Nanobody design against bacterial N-formylglutamate amidohydrolase

Target, N-formylglutamate amidohydrolase: MTQTKIDTLYYTLTRGDSPLVAAAIHNGHEVRHDLKDLFYLTPDERLRQENPYTGRWANLTDNQIIAYYSRFELDLNRPPEKAVYRKPEDAWGLQVWKEELPEEMVEESVGRYERFYKDVKQMLTKLVKDHGCLIVYDLHTYNHKPEGPEGKAADPDENPEVNIGTSNMNREKWAPVVEALTHSLSSYNYRGRHLDVRENVKFKGGHFVHWIHDLFGDDVCAMSISFKKFFMDEWTGEPDEIQVHEIKAALEQTTKPVLKALTEVCQV

Starting nanobody, numbered sequentially along the chain: QLQLVESGGGLVQAGGSMRLSCAASGSVGGRLTGWHRQAPGKQRELVAAIISGITSYDDSVKGRFTISRDNTKNTVYLQMNSLKVEDTAVYYCARKRPFGGGLAYWGQGTQVTVSS

Computed backbone of the complex, before any changes:
């Protein structure tokens, strides 16, 4: 039972024996030292756009990809030409930087982005060679209280508690896997109720899952799993620790039925 | 090329037991492996599959058949208990071919005949 680990200041890759990978690529809040004084956004403003606690969920399996970079240093869920937010137009109107970043600093961030993707490609390539098929959980969270912590929440009809994103996969082939994940999450007894789990309502998938499917084709099923921040205050970052634990338990319960579906889909 | 050799088939009476083996000529790790069967006049069907210790079974064999793996012998087994006449078929072992566009390596098959 040997795991192989790449451990840097900015991400940890852990490779074990399972055909299931869990990734938390927006988990990070760290910024490198020479960027700290260049941000116009405060640390709390950055934190609201990041996905804290997703890294705690990634050990649901033996293969983990956990990023510690803030998306505002480099966004691992965008293509390389868009990985660095440079102007407010790049960041939904947010002024990220006090002044336009020097090109050398942008190039440094892009270099770190490229190193991450190179290491992940090597990890996933080895797992595909070892198992023949692979499933990736791309773990995210998302905001639903745009008017502040005491303001009106976004419409729940348009904002599921869990959004399963399935863009650019072979959806017909992978239907049993997607259905196993969705059913397991929605059937979990979440503190006396069931989670609202829906496919492709809020999000369909970002660059990370698209890149995986482009590179590995029908050998890998990557699904983005996005939890609405019902379990935390999105403005302060404060979690309900019981709910953080329960979400991990819900995800752990999915692994057996999802892997059973994998054995049925990939055999032929 | 990877070669798969099935063994252990033969004649058995209904209610009996039999173990099939699928040995590989090279190391394949935890790679997805399946047992299929094809009865006369019927299509080949997946019976059981294993990847890294996770198993699945067709409903017709659940509780009676067990798939398992011995990594030290590079061999996958199918233990068949409470055999029925309907289990009569040629049994094939297949292993997933990585990067092969859905292709697999197949063995030549072993006959299992269950008599009443």
């Amino acid at each position: 039972m040997t795991q192989t680990k790449i451990d840097t200041l900015y991400y940890t890759l852990t490779r074990g024996d399972s055909p299931l990978v869990a990734a938390a690529i927006h988990n990070g809040h760290e910024v490198r030292h020479d960027l700290k004084d260049l941000f116009y956004l405060t640390p709390d403003e950055r934190l609201r756009q990041e996905n804290p606690y997703t890294g705690r969920w990634a050990n649901l399996t033996d293969n983990q990809i956990i990023a510690y970079y803030s998306r505002f240093e480099l966004d691992l869920n965008r293509p390389p030409e868009k990985a660095v937010y440079r102007k407010p137009e790049d960041a939904w109107g947010l002024q990220v930087w006090k002044e336009e970043l020097p090109e050398e600093m942008v190039e440094e961030s892009v270099g770190r982005y490229e190193r991450f993707y190179k290491d992940v490609k090597q990890m996933l390539t080895k797992l595909v060679k070892d198992h023949g098929c692979l499933i990736v959980y791309d773990l995210h969270t998302y905001n639903h209280k745009p008017e502040g912590p005491e303001g009106k929440a976004a419409d729940p009809d348009e904002n599921p508690e869990v959004n399963i994103g399935t863009s650019n996969m072979n959806r017909e082939k992978w239907a049993p896997v997607v259905e196993a994940l969705t059913h397991s999450l929605s059937s979990y007894n979440y503190r006396g109720r069931h989670l609202d789990v829906r496919e492709n309502v809020k999000f369909k998938g970002g660059h990370f899952v698209h890149w995986i499917h482009d590179l590995f084709g029908d050998d890998v099923c990557a699904m983005s799993i996005s939890f609405k921040k019902f379990f935390m205050d999105e403005w302060t970052g404060e979690p309900d620790e019981i709910q953080v634990h329960e979400i991990k338990a819900a995800l752990e319960q999915t692994t057996k039925p999802v892997l059973k579906a994998l054995t049925e889909v990939c055999q032929v | 090329q990877l070669q798969l050799v099935e063994s252990g088939g033969g004649l058995v009476q209904a209610g009996g037991s039999m173990r099939l083996s699928c040995a590989a000529s090279g190391s394949v790790g935890g790679r997805l492996t399946g047992w299929h069967r094809q009865a006369p006049g019927k299509q080949r069907e997946l019976v059981a599959a294993i990847i890294s210790g996770i198993t699945s079974y067709d409903d017709s064999v659940k509780g009676r058949f067990t798939i398992s793996r011995d990594n030290t012998k590079n061999t996958v087994y199918l233990q068949m208990n409470s055999l029925k006449v309907e289990d009569t078929a040629v049994y094939y072992c297949a292993r997933k071919r990585p990067f092969g566009g859905g292709l697999a390596y197949w063995g030549q098959g072993t006959q299992v005949t269950v008599s009443s």

All structures and binding effects here are computed, and none has been checked by experiment.

1. R31K+L32A+R97N+G101P alters the binder's CDR1 and CDR3 loops. Arg31 and Leu32 hydrogen-bond to the backbone of target Lys129 through His131, and Leu32 also rests on target Thr263 and Cys266; Arg97 and Gly101 have no steady contact. The result is a predicted loss, with no reliable binding pose. Proline may constrain CDR3, but the swaps cannot be judged separately.

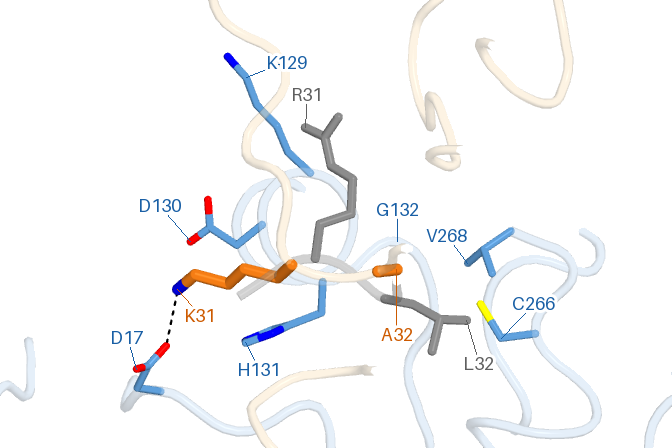
R31K+L32A near target Lys129, His131 and Cys266, with old side chains gray, new ones orange and target residues blue. The close-ups each come from a single predicted structure, whose polar contacts are dashed; the text follows the consensus of the predictions, so the two can differ.

2. T33N replaces a CDR1 threonine that has no lasting contact with the target. A predicted loss follows, and the nanobody's placement becomes uncertain. The contacts do not explain why.

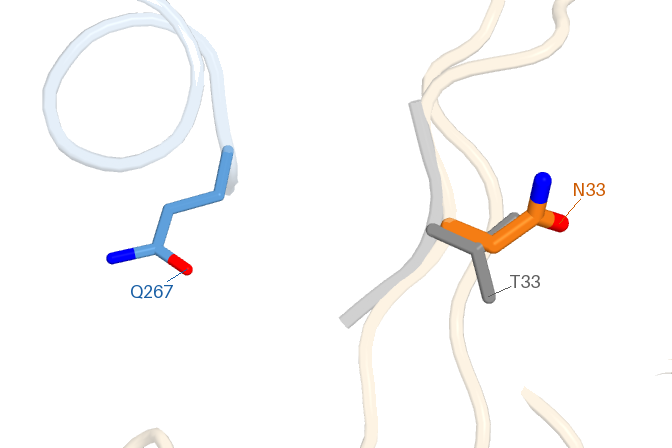
T33N beside target Gln267.

3. G30Y+I51S+I54Y+P98D spans all three loops. Gly30 grazes target Asp130 and His131; Ile51 meets target Pro19, His131 and Thr263; Ile54 touches target Leu259; and Pro98 lies against target Val128 and Lys129. This variant is a predicted loss and lacks a clear pose. Polar replacements for Ile51 and Pro98 may spoil nonpolar packing.

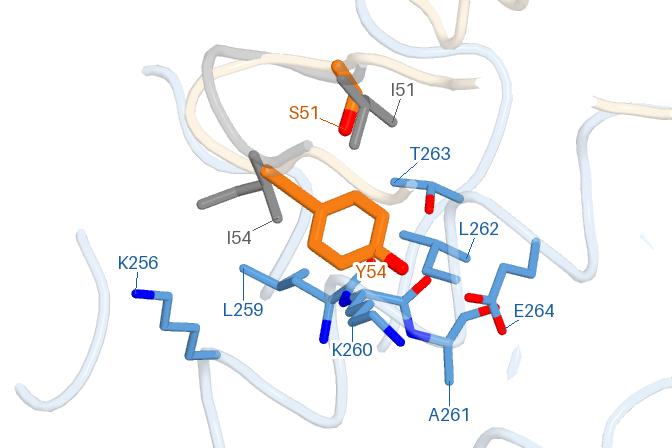
I54Y+I51S overlaid on the parent's pose, near target Leu259 and Thr263.

4. S52Y+S56Y+K96V+F99Y changes CDR2 and CDR3. Ser52 brushes target Asp17, Ser56 hydrogen-bonds to target Thr263, Lys96 forms a salt bridge with target Asp219, and Phe99 sits against target Val128, Lys129 and Phe216. The swaps bring a predicted loss, with no dependable pose. Removing the charge pair is one plausible cause, and crowding by the tyrosines is another.

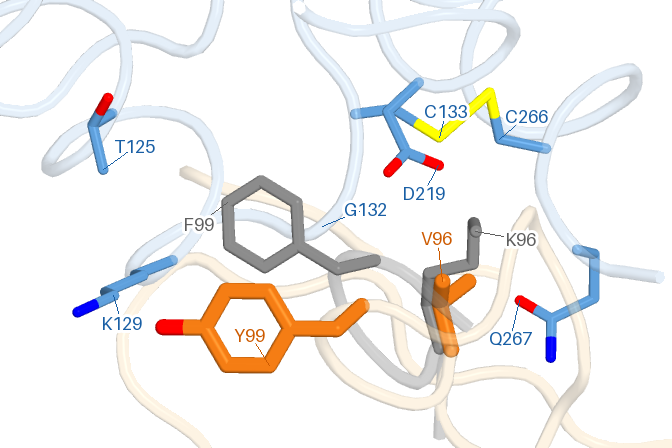
F99Y+K96V overlaid on the parent's pose, near target Lys129 and Asp219.

5. S56W+R95L+P98Y+F99S replaces Ser56, by target Lys260 and Thr263, and the Pro98–Phe99 pair covering target Val128 and Lys129. Arg95 has no steady target partner. The outcome is a predicted loss, leaving the new contacts unresolved. Serine probably cannot cover the surface that phenylalanine does, though the other swaps may contribute.

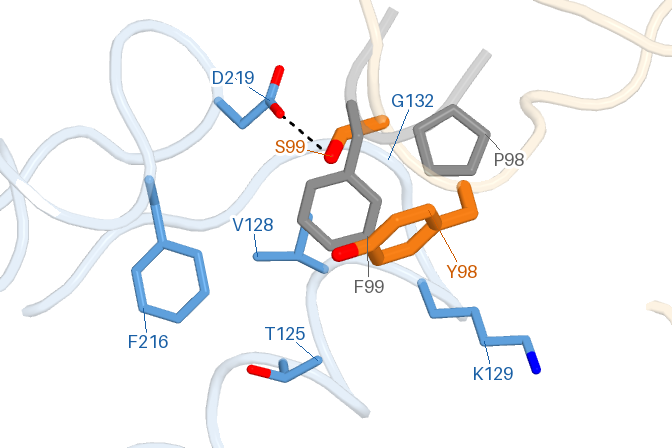
F99S+P98Y near target Val128, Lys129 and Phe216.

6. L32Y+T33Y+G34Q+G102E enlarges three consecutive CDR1 residues and one in CDR3. Only Leu32 has steady contacts, with target His131, Thr263 and Cys266. It gives a predicted loss and cannot be placed reliably. So much added bulk may distort CDR1.

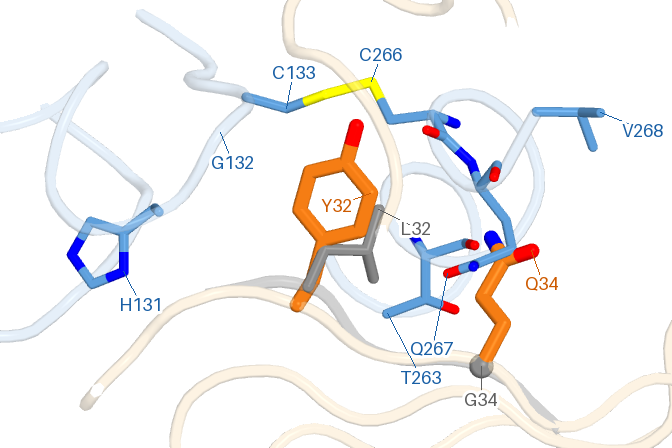
L32Y+G34Q overlaid on the parent's pose, near target His131, Cys266 and Gln267.

7. L32M+I54Y+A94N+A104E changes Leu32, against target Thr263 and Cys266, and Ile54, against target Leu259, along with two CDR3 alanines lacking steady contacts. A predicted loss results, without a settled pose. Tyrosine may be too large at position 54, although this variant does not isolate it.

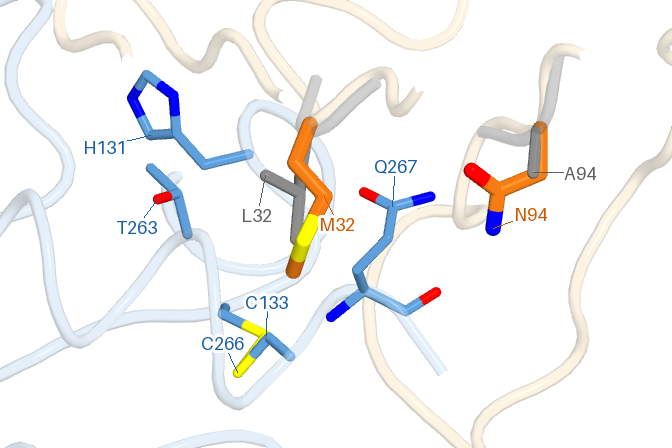
L32M+A94N overlaid on the parent's pose, near target His131, Thr263 and Cys266.

8. P98I swaps the CDR3 proline resting on the target helix at Val128 and Lys129. This alone produces a predicted loss, and no convincing pose emerges. Isoleucine is also nonpolar, so proline's compact ring or its restraint of the backbone probably matters.

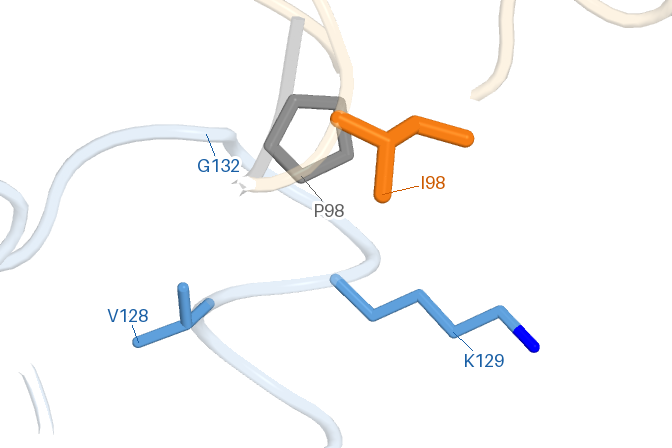
P98I near target Val128, Lys129 and Gly132.

9. I51F puts an aromatic ring in CDR2, where Ile51 fits among target Pro19, His131 and Thr263. The swap is a predicted loss, with uncertain placement. The space likely suits a branched aliphatic side chain better than a broad, rigid ring.

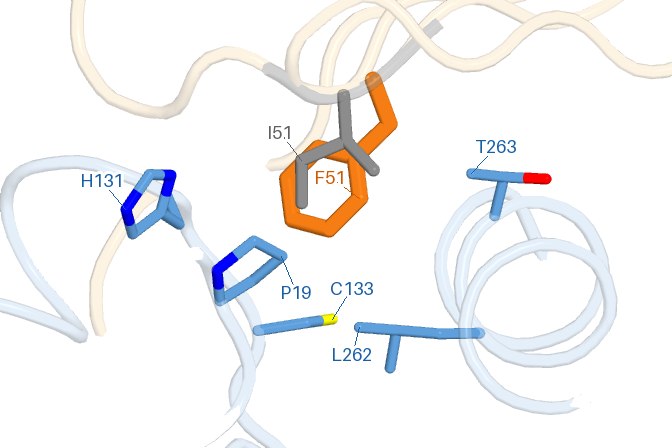
I51F near target Pro19, His131 and Thr263.

10. I54T changes the CDR2 isoleucine that touches target Leu259. It yields a predicted gain and becomes the parent. Thr54 keeps that contact and adds target Thr263; elsewhere, binder Arg31 gains packing against target Asp130, while binder Lys96 loses target Cys266. Threonine retains isoleucine's branching but is smaller and more polar, which may suit this helix surface.

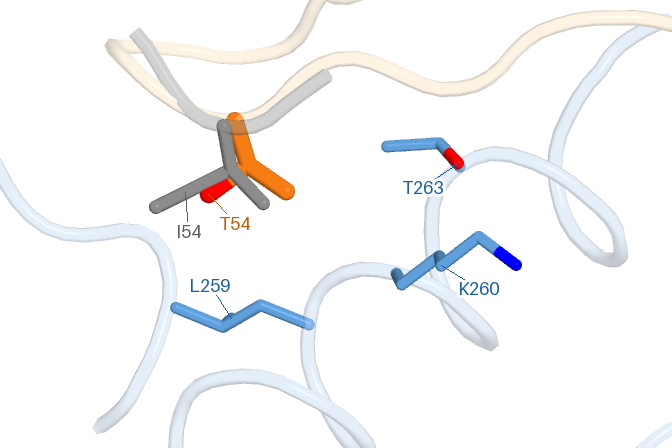
I54T near target Leu259, Lys260 and Thr263.

11. G29K+R31K+L32A+G100E centers on CDR1. Arg31 and Leu32 bond to the target backbone and pack against target Asp130, His131, Thr263 and Cys266. Gly29 has no steady contact, and Gly100 grazes target Asp219. The result is a large predicted gain, and all four swaps join I54T in the parent. Lys31 and Ala32 keep hydrogen bonds to the backbone of target Lys129 and His131, respectively, but shed the packing and the bond to target Asp130. Lys29 brushes target Asp17 and Asp130, while Glu100 has no steady partner. In CDR2, Ala49 gains target Gln267, Ile51 trades target His131 for Cys266, Thr54 leaves target Thr263, and Ser56 packs against that threonine instead of bonding to it. A smaller residue 32 may let the binder settle differently, and Lys29 may complement the nearby acids. R31K+L32A also appears in variant 1, so the accompanying swaps evidently matter.

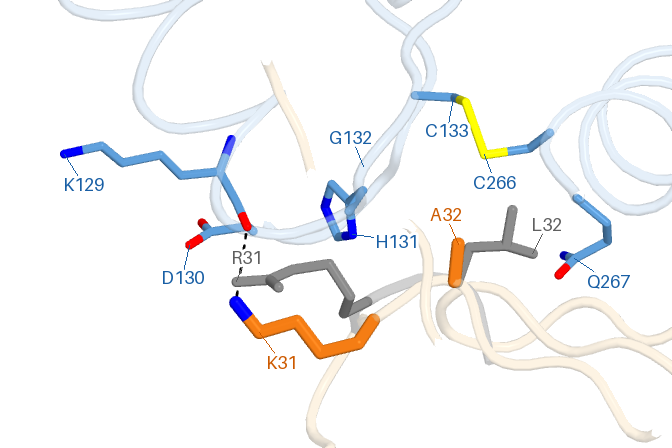
R31K+L32A near target Lys129, His131 and Cys266.

12. T33F+A49V+T54P+S56V changes residues facing the target's last helix and tail. Thr33 grazes target Gln267, Ala49 packs against it, Thr54 meets target Leu259 and Lys260, and Ser56 now hydrogen-bonds to target Glu264. The variant suffers a large predicted loss and has no reliable pose. Valine cannot make serine's side-chain hydrogen bond, and proline may bend CDR2 unfavorably.

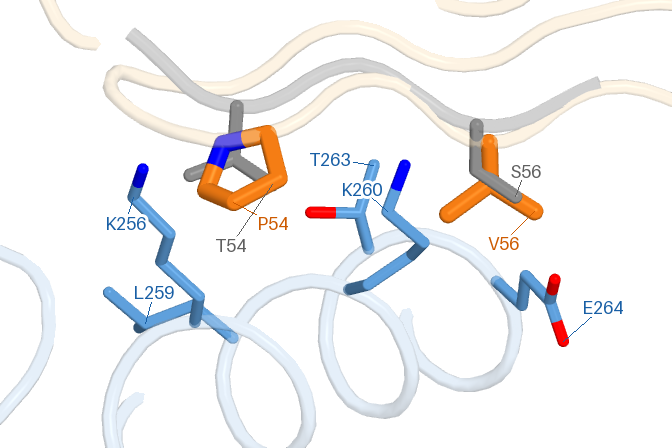
T54P+S56V overlaid on the parent's pose, near target Leu259, Lys260 and Glu264.

13. I51F is made in the current parent, where Ile51 contacts target Pro19, Leu262, Thr263 and Cys266. A large predicted loss follows, with no clear placement. The same single swap has now lost in two backgrounds, which strengthens the inference that the ring does not fit.

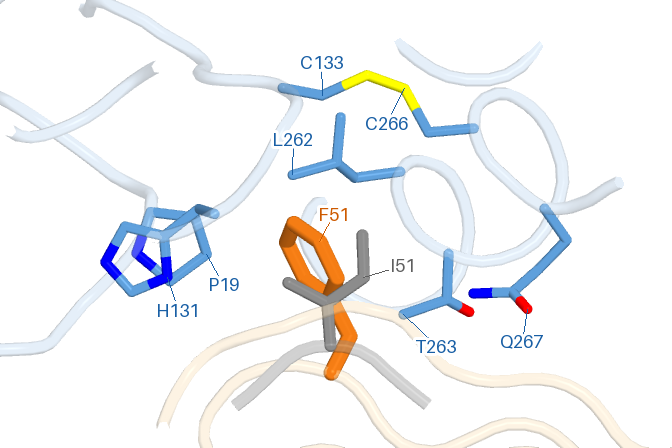
I51F near target Pro19, Leu262 and Cys266.

14. T33N+T54I+R97E+E100S changes Thr33, which grazes target Gln267, and Thr54, on target Leu259 and Lys260, plus two CDR3 residues without steady contacts. Predicted binding is essentially unchanged, so the parent stays. Ile54 reaches target Pro19, Leu259 and Thr263, while Asn33 and Ser100 make only glancing contacts. Binder Ala32 gains a backbone hydrogen bond to target Gln267, but binder Trp106 loses target Val268. The earlier preferences for threonine at 33 and 54 may depend on context, or the swaps may offset one another.

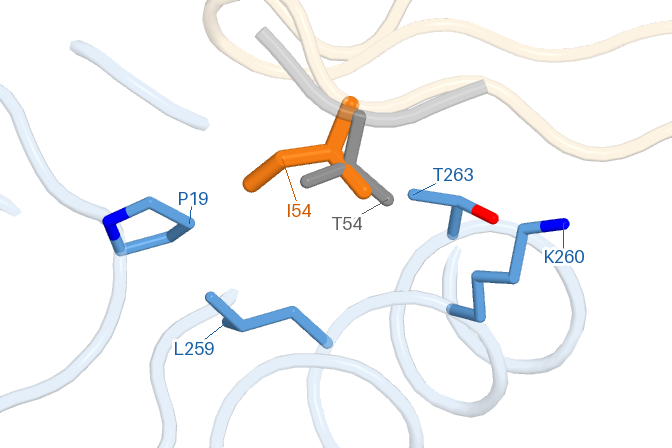
T54I near target Pro19, Leu259 and Thr263.

15. L103K adds a charge at a CDR3 position with no steady target contact. The prediction is neutral, and the swap is not kept. Lys103 only brushes target Val268, so it probably remains mostly in solvent.

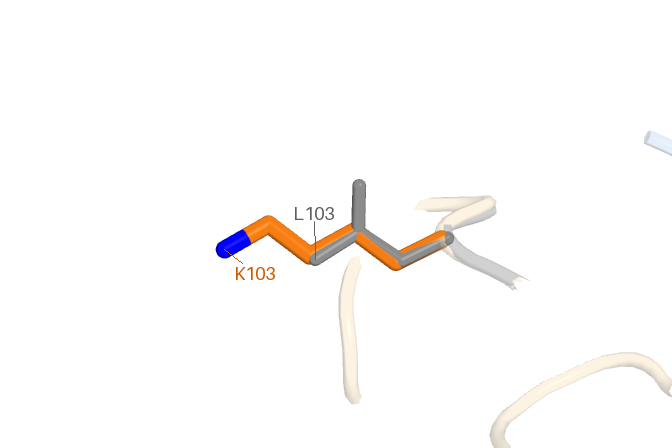
L103K, with no target residue close enough to draw.

16. T33R+G34D+S52N+S56R alters CDR1 and CDR2. Thr33 and Gly34 lightly touch target Gln267, Ser52 hydrogen-bonds to the backbone of target Asp17, and Ser56 bonds to target Glu264. Together the swaps cause a large predicted loss, leaving the pose undefined. Longer side chains may not fit where the serines make short-range bonds.

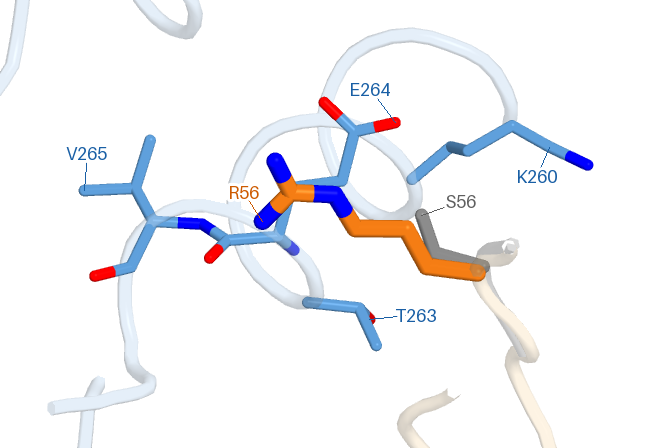
S56R overlaid on the parent's pose, near target Lys260, Thr263 and Glu264.

17. K29S+A49H+S56Y+K96W reaches all three loops. Lys29 lies near target Asp17 and Asp130, Ala49 meets target Gln267, and Ser56 bonds to target Glu264. Lys96 pairs with target Asp219 and bonds to the backbone of target Gly132. The outcome is a large predicted loss, with no trustworthy pose. The missing salt bridge and three added aromatic side chains could each contribute.

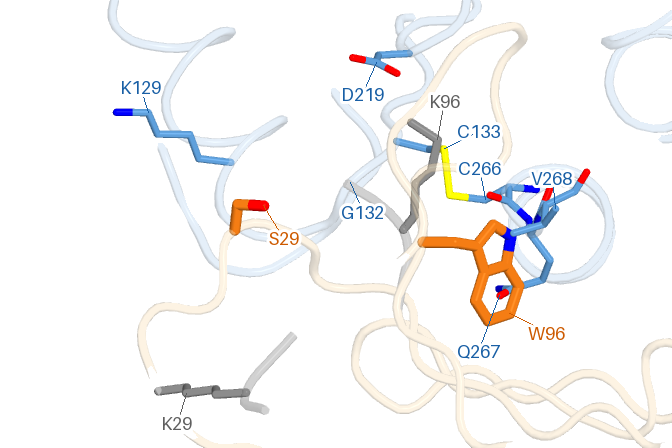
K96W+K29S overlaid on the parent's pose, near target Gly132, Asp219 and Cys266.

The best design is variant 11, which carries G29K+R31K+L32A+I54T+G100E and shows a large predicted gain over the start: QLQLVESGGGLVQAGGSMRLSCAASGSVKGKATGWHRQAPGKQRELVAAIISGTTSYDDSVKGRFTISRDNTKNTVYLQMNSLKVEDTAVYYCARKRPFEGGLAYWGQGTQVTVSS

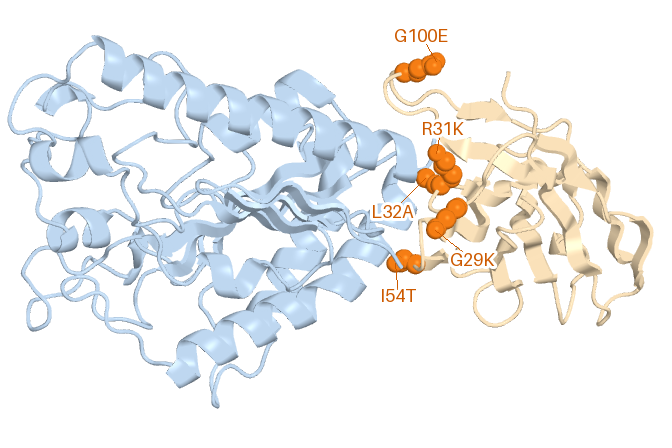
The final complex, with the target pale blue, the binder pale orange and side chains that differ from the start as orange spheres.

The predictions favor a binder that combines compact packing with hydrogen bonds to the target's backbone. In CDR1, binder residues 30 to 32 bond to target Lys129 and His131. Lys31 and a small Ala32 are favored in the company of Lys29, Thr54 and Glu100, though their individual shares are unknown.

Along the target's last helix, the favored CDR2 has an aliphatic Ile51, a modest branched residue such as threonine at 54, and a small hydrogen-bonding Ser56. Nearby, binder Ser52 bonds to target Asp17, while binder Leu46, Ala49, Ala104 and Trp106 cover the target's terminal Gln267 and Val268. In CDR3, the best design keeps a positive Lys96 opposite target Asp219, with a rigid Pro98 and aromatic Phe99 over target Val128 and Lys129.

The clearest swaps to avoid are I51F and P98I, each a predicted loss on its own; T33N also loses alone, but is tolerated in a later combination. Enlarging Ser56 or replacing Lys96 or Phe99 looks unfavorable too, although that evidence comes only from combined swaps.